# Fitting a minibinder to a sugar transporter subunit

How can a small protein grip a surface that mixes greasy side chains, charges and exposed backbone? Covering the nonpolar parts releases water, but any polar group buried along the way needs a new partner. That is the problem posed by this site on PTS sugar transporter subunit IIA from Ignavigranum ruoffiae.

Target sequence: MEKHKLIEEDLVFISNQTSVDAIFDEISQQLFQAEVVSEDFCQHLKEREANFPTGLDLTPLFGDVLGIAVPHTETQYVRVKKVIPIKLNQVVEIHNMIQPDETLKINFMFMILNDDPSGQADILARIMEGIGQSTKETIDNINQLQTNQDVYKFAKKILGE

Starting binder, 63 residues: QRRRRRRVRVTVFLEDAQGERRPAGTRILDADEDADEVAMFEELAASGRGALVVELKEVEEEQ

Structure prediction before any mutation:
């Protein structure tokens, strides 16, 4: 039986912004225009990231690779259940989920849109399962993703879609 | 009467494709002052799958 599809081809992004806040502004505007989030989504996304950082250091798995982030906010600001892949053309720093006083460098975000209060941890777990089953080569090749189609295919591979 | 201060030790691993758990960090959180952060880690631990493995253990301290 086919699982619910989390990746939408039209909700895949590449950002050239140089900070997390600027990336959140850019992507949230696109998501609001697509009517998948509320007008105040960006504000609450930023507040949650500040209080509960989502950066994940992948060096325990793969050694010398850049990390990722999984930003998200509360369900009341979200109208769909989707994962939004965002390739970053500029490496940015984000705070570490496990050690919030530390930062790490990232080149990719899996932004989680979830309108179901009971499902947030499950979506993150699916992302991390895909990452854990990946290879160092796959993670290093994030730098080679150049088009939205490249990012879409990468994200579908990670989520097993 | 003495107050009991509850602490939660959060231990995080990343699990690789071979099923080996790689240490990713340990936190000690106050069960009351850090309740929201504890709830976040409890949610991650309850997911029951994925490469982000979270274990929580309560520790009581007297003051």
């Amino acid at each position: 039986m086919e699982k619910h599809k989390l990746i939408e081809e039209d909700l895949v992004f590449i950002s050239n912004q140089t900070s997390v806040d600027a990336i959140f502004d850019e992507i949230s505007q696109q998501l609001f225009q697509a009517e998948v989030v509320s007008e105040d989504f960006c504000q609450h996304l930023k507040e949650r990231e500040a209080n509960f950082p989502t950066g994940l250091d992948l060096t325990p798995l793969f050694g010398d690779v850049l990390g990722i982030a999984v930003p998200h906010t509360e369900t009341q600001y979200v109208r769909v259940k989707k994962v939004i892949p965002i390739k970053l053309n500029q490496v940015v720093e984000i705070h570490n989920m496990i050690q919030p006083d530390e930062t790490l460098k990232i080149n990719f975000m899996f932004m989680i849109l979830n309108d179901d209060p009971s499902g947030q941890a499950d979506i993150l777990a699916r992302i991390m399962e895909g990452i854990g089953q990946s290879t160092k080569e796959t993670i290093d090749n994030i730098n080679q993703l150049q088009t939205n189609q490249d990012v879409y295919k990468f994200a579908k591979k990670i989520l097993g879609e | 009467q003495r107050r009991r201060r509850r602490r939660v030790r959060v231990t995080v691993f990343l699990e690789d494709a071979q099923g080996e758990r790689r240490p990713a960090g340990t936190r000690i959180l106050d069960a009351d002052e850090d309740a929201d952060e504890v709830a976040m880690f409890e949610e991650l631990a309850a997911s029951g799958r994925g490469a982000l493995v979270v274990e929580l253990k309560e520790v009581e301290e007297e003051q």

All structures and binding outcomes here are computational estimates, and none has been measured. Each candidate is made from the best design so far, called the reference, and compared with it. Substitutions always belong to the binder.

## 1. L14E, R27A, R49E

Problem: What do L14E, R27A and R49E do to predicted affinity?

Solution: They lower it sharply, and the starting design remains the reference. No reliable binding arrangement emerges. In the reference, L14 lies against target P60 and L61, R27 covers target I98 and P100, and R49 forms a salt bridge with target E129. Putting charge on a nonpolar patch, shortening a contact and reversing a paired charge could each contribute.

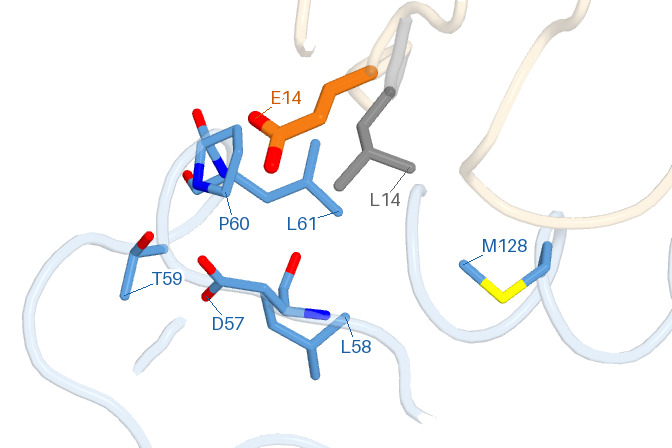
L14E laid onto the reference pose near target L58, P60 and L61, with the old side chain gray, the new one orange and target residues blue. These views use one predicted model apiece and draw its polar contacts as dashes; the description keeps to bonds found in a majority of the models.

## 2. D16Y, E43M

Problem: The candidate with D16Y and E43M is predicted to bind about as well as the reference. True or false?

Solution: False; it is predicted to bind far worse, and the model cannot place it reliably. D16 only grazes target L61, G132 and Q133, and E43 grazes target Q120 and A121. Both acids become hydrophobic, but such faint original contacts do not explain the loss.

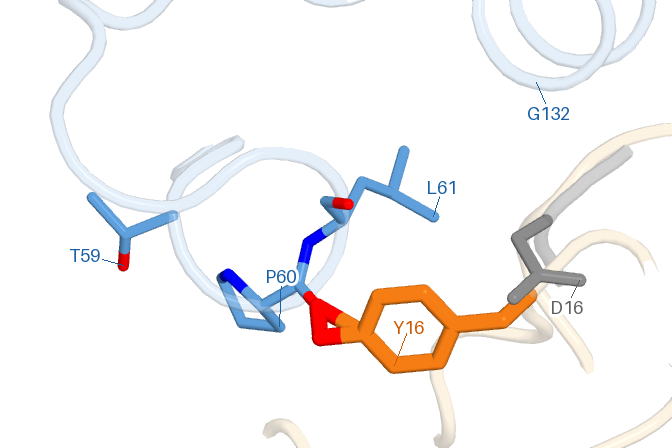
D16Y near target P60, L61 and G132.

## 3. R27K, A51G, L52M

Problem: With R27K, A51G and L52M, does the candidate retain, exceed or fall short of the reference's computed binding?

Solution: It exceeds it by a wide margin and becomes the reference. On the second strand, K27 keeps the contacts with target I98 and P100 and adds a hydrogen bond to the backbone of target M97. G51 mostly lets go of target M128, while flexible M52 touches both M128 and target L56. On the helix, binder F41 gains target M97 and I98, and L44 gains target A125, though D36 leaves target F52. A better overall fit seems likely, with no single substitution owed the credit.

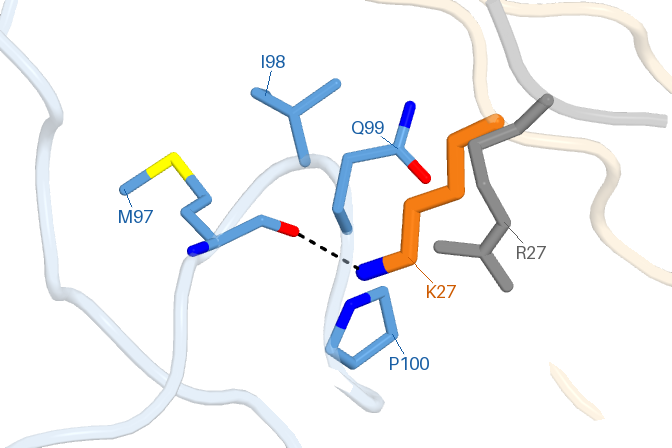
R27K beside target M97, I98 and P100.

## 4. K27W, E43Q

Problem: How does modelled affinity respond to K27W and E43Q?

Solution: It falls steeply. W27 still rests on target I98 and P100, but the hydrogen bond to target M97 disappears. Q43 touches target A121 just as E43 does. The lost bond may matter, as may the lost charges.

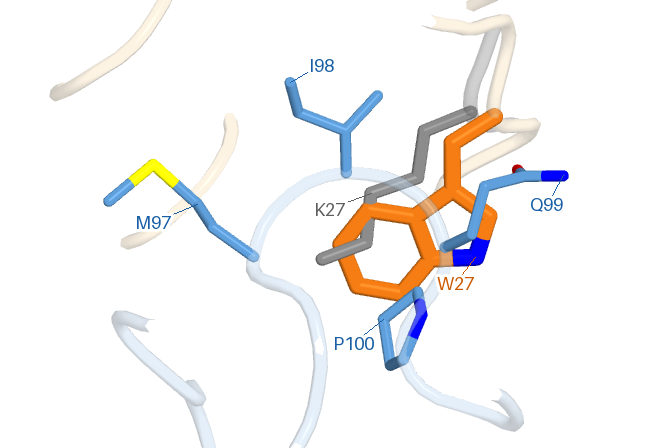
K27W beside target M97, I98 and P100.

## 5. R22K, E37Q, F41L

Problem: R22K, E37Q and F41L leave expected binding about the same. True or false?

Solution: False; expected binding is weaker. K22 stays against target P60 and Q37 against target F52, but the smaller L41 no longer holds target M97 and I98. Binder K27 also loses target P100 and L44 loses target L124, which suggests a wider loosening despite a new contact between M40 and target A121.

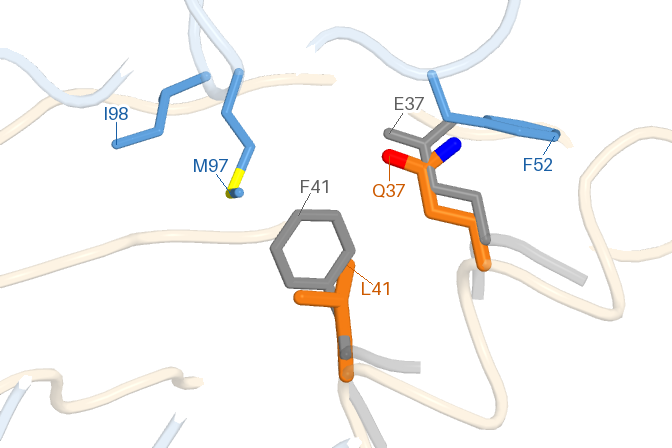
E37Q and F41L with target F52, M97 and I98.

## 6. M40L, F41H

Problem: Does a candidate carrying M40L and F41H retain, exceed or fall short of the reference's predicted binding?

Solution: It retains it, and the reference stands. H41 also loses target M97 and I98, so that loss need not be costly overall. L40 settles against target Q120 and A121, where M40 makes little contact, and binder E37 gains a salt bridge with target R48. These gains may compensate.

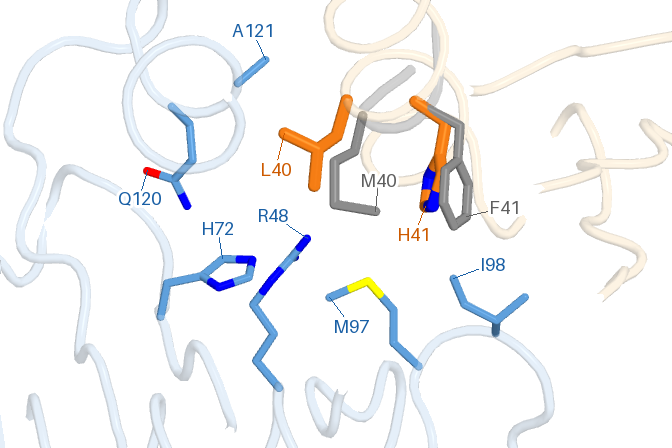
M40L and F41H among target R48, M97, I98, Q120 and A121.

## 7. A17P, R22S, L44I

Problem: What happens to computed affinity with A17P, R22S and L44I?

Solution: It hardly moves, so nothing is carried forward. Proline has no amide hydrogen, and P17 loses the backbone hydrogen bond to target G132, while S22 gains one to the backbone of target P60. I44 keeps target L124 but releases A121 and A125. Binder M40 picks up target A121 and L124, and E37 pairs with target R48. Gains and losses appear to balance.

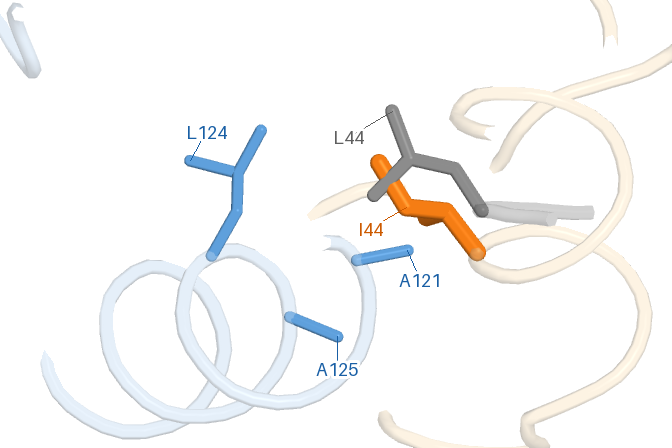
L44I facing target A121, L124 and A125.

## 8. L14G, E15D, E37D

Problem: The candidate with L14G, E15D and E37D matches the reference in modelled binding. True or false?

Solution: False; modelled binding is much weaker, with no dependable complex. Glycine removes the side chain that covers target L58, P60 and L61, and tends to destabilize a strand. That is a plausible cause, although the shortened acids could also matter, especially at 37, which lies against target F52.

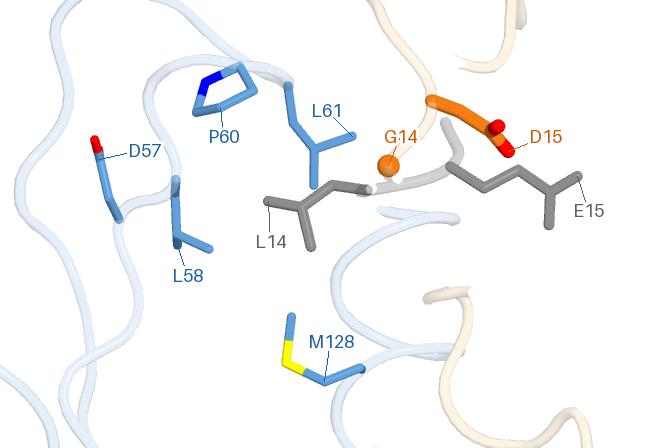
L14G and E15D laid onto the reference pose near target L58, P60 and L61.

## 9. L14W, E15V, F41I

Problem: Given L14W, E15V and F41I, does predicted binding hold, rise or fall short?

Solution: It falls short. W14 keeps the leucine's partners, adds target L56, M128, I131 and G132, and hydrogen-bonds to the backbone of target D57. V15 remains peripheral, while I41 loses target M97 and I98 and binder E43 loses target A121. A larger footprint at one position does not guarantee a better design, though tryptophan itself may not be at fault.

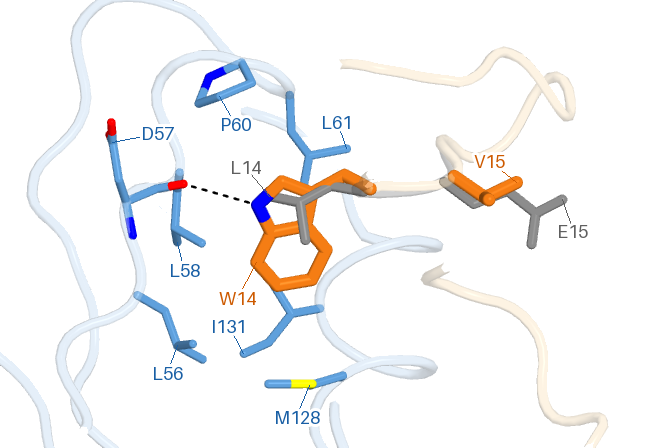
L14W and E15V near target L56, D57, L58, P60, L61, M128 and I131.

## 10. D16N, A17R

Problem: What do D16N and A17R do to expected affinity?

Solution: They raise it, and this candidate becomes the reference. Local contacts change little: N16 stays at the margin, and R17 keeps alanine's backbone hydrogen bond to target G132 and its contact with Q133. Elsewhere, binder R22 bonds to the backbone of target P60, E37 pairs with target R48, and M40 reaches target L124. The added positive charge may suit this acidic target, but that is an inference.

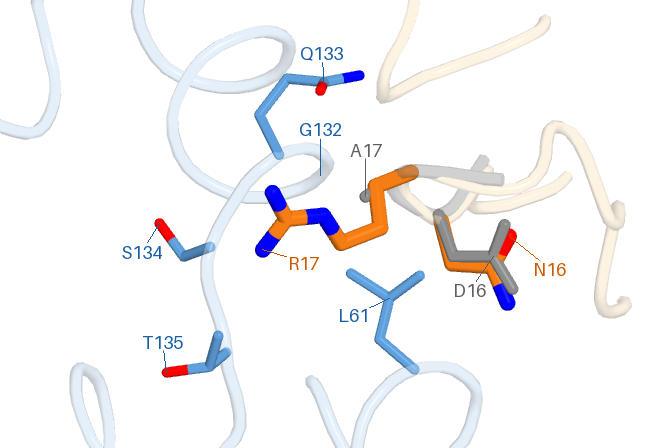
D16N and A17R near target L61, G132 and Q133.

## 11. G25L, E37L, E43Y

Problem: With G25L, E37L and E43Y, predicted binding stays level with the reference. True or false?

Solution: False; it is far weaker, and no trustworthy pose is found. In the current reference, E37 pairs with target R48 and E43 hydrogen-bonds to the backbone of target Q120 and A121. Neither replacement supplies the carboxylate behind those interactions. Leucine at 25 might also crowd target I98 and Q99.

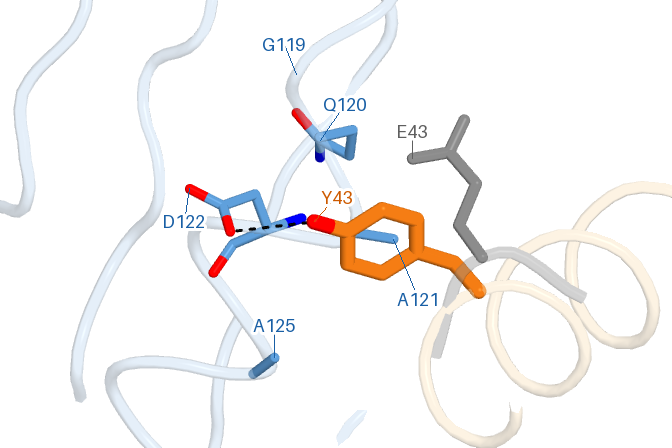
E43Y near target Q120, A121 and D122.

## 12. L44V, S47T, G50P

Problem: Do L44V, S47T and G50P retain, exceed or fall short of the reference's modelled binding?

Solution: They retain it, without displacing the reference. The shorter V44 keeps target A121 but gives up L124 and A125. Binder T47 now covers that alanine at 125, and M52 trades target L56 for L124, so neighbors seem to fill in. P50 exchanges a backbone hydrogen bond with target E129 for simple contact.

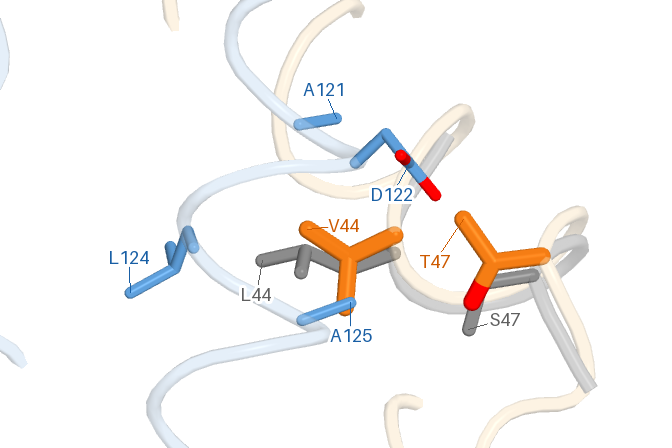
L44V and S47T facing target A121, L124 and A125.

## 13. N16Q, L44H

Problem: Where do N16Q and L44H take computed affinity?

Solution: Far down. Q16 stays peripheral, while H44 loses target A121 and sets a polar ring against target L124 and A125. Binder L14 loses target L58, and M52 again shifts from target L56 to L124. Since isoleucine and valine are tolerated at 44, polarity or ring shape is a reasonable suspect, though N16Q is not cleared.

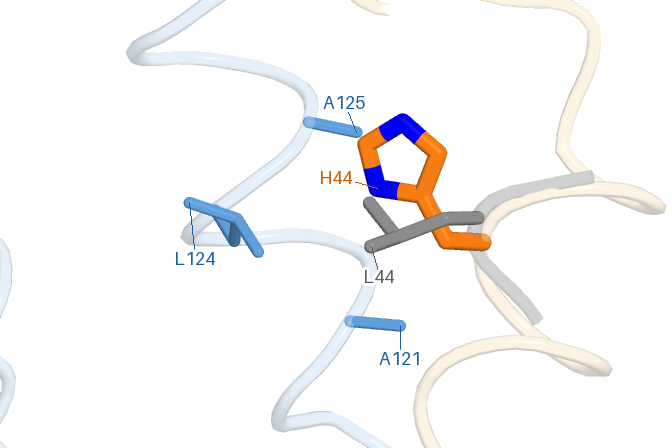
L44H facing target A121, L124 and A125.

## 14. T26S, L44V, E61D

Problem: The candidate with T26S, L44V and E61D is expected to bind about as well as the reference. True or false?

Solution: True, and the reference is kept. S26 merely brushes target I98 and Q99, and binder position 61 stays clear of the interface. V44 again keeps only target A121, this time without T47, suggesting that a smaller aliphatic side chain is enough here.

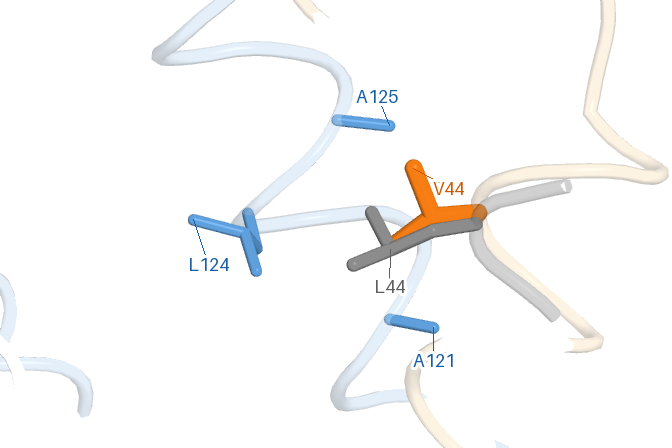
L44V beside target A121, L124 and A125.

## 15. R22K, G50P

Problem: Does predicted binding with R22K and G50P match, exceed or fall short of the reference?

Solution: It roughly matches, and the reference is unchanged. K22 and P50 still touch target P60 and E129 respectively, but both lose their hydrogen bonds. Binder L14 also slips from target L58 and P60, and M40 from target L124. The contacts do not explain why this costs so little.

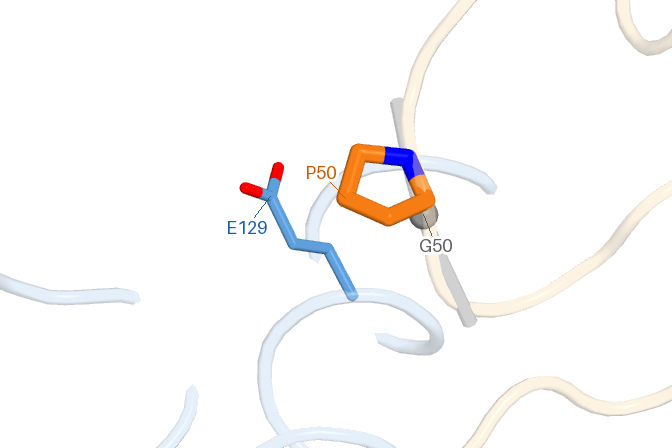
G50P beside target E129.

## 16. K27D, E43K

Problem: What do K27D and E43K do to modelled affinity?

Solution: They lower it. The short, acidic D27 loses the hydrogen bond to target M97 and most contact with I98 and P100. K43 still touches target A121 but loses the bonds to the backbone of target Q120 and A121. Binder D34 also leaves target F52, and M40 leaves target L124. Either charge reversal could be responsible.

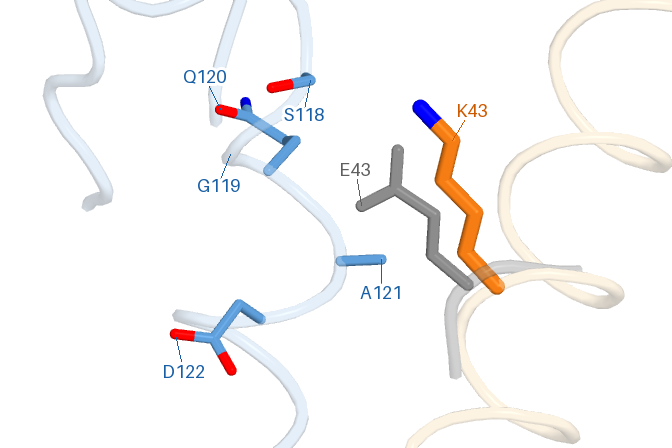
E43K near target Q120, A121 and D122.

## What this target wants

The best design is candidate 10, which carries D16N, A17R, R27K, A51G and L52M and is predicted to bind far better than the start.

Final sequence: QRRRRRRVRVTVFLENRQGERRPAGTKILDADEDADEVAMFEELAASGRGGMVVELKEVEEEQ

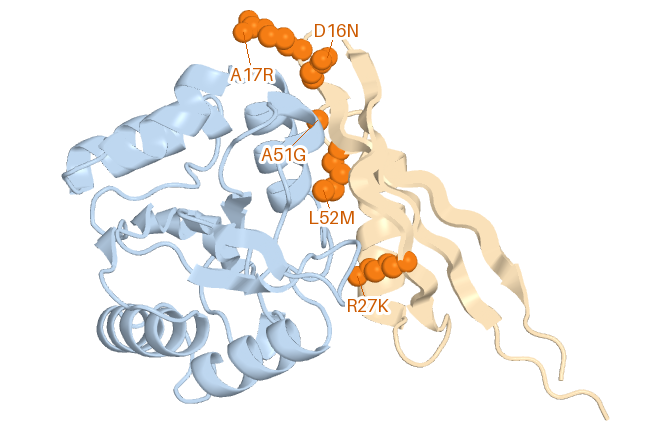
The final complex, with the target pale blue, the binder pale orange and side chains that differ from the start as orange spheres.

Because substitutions come in groups, these preferences are inferences. The predictions favor nonpolar cover: binder L14 on target L58, P60 and L61; V12 and F41 on target I98; M52 on target L56 and M128; and M40 and an aliphatic residue at 44 on the target helix around A121 and L124.

They also favor well-placed polar partners: binder K27 for the backbone of target M97, E43 for the backbone of target Q120 and A121, E37 for target R48, and R49 for target D122 and E129. N16 with R17 is favored as a pair, while the hydrogen bonds at 17, 22 and 50 appear dispensable.

The predictions argue against charge or glycine at 14, histidine at 44, tryptophan or short side chains at 27, and replacing either glutamate at 37 or 43. Extra hydrophobic bulk is no dependable route to better predicted binding.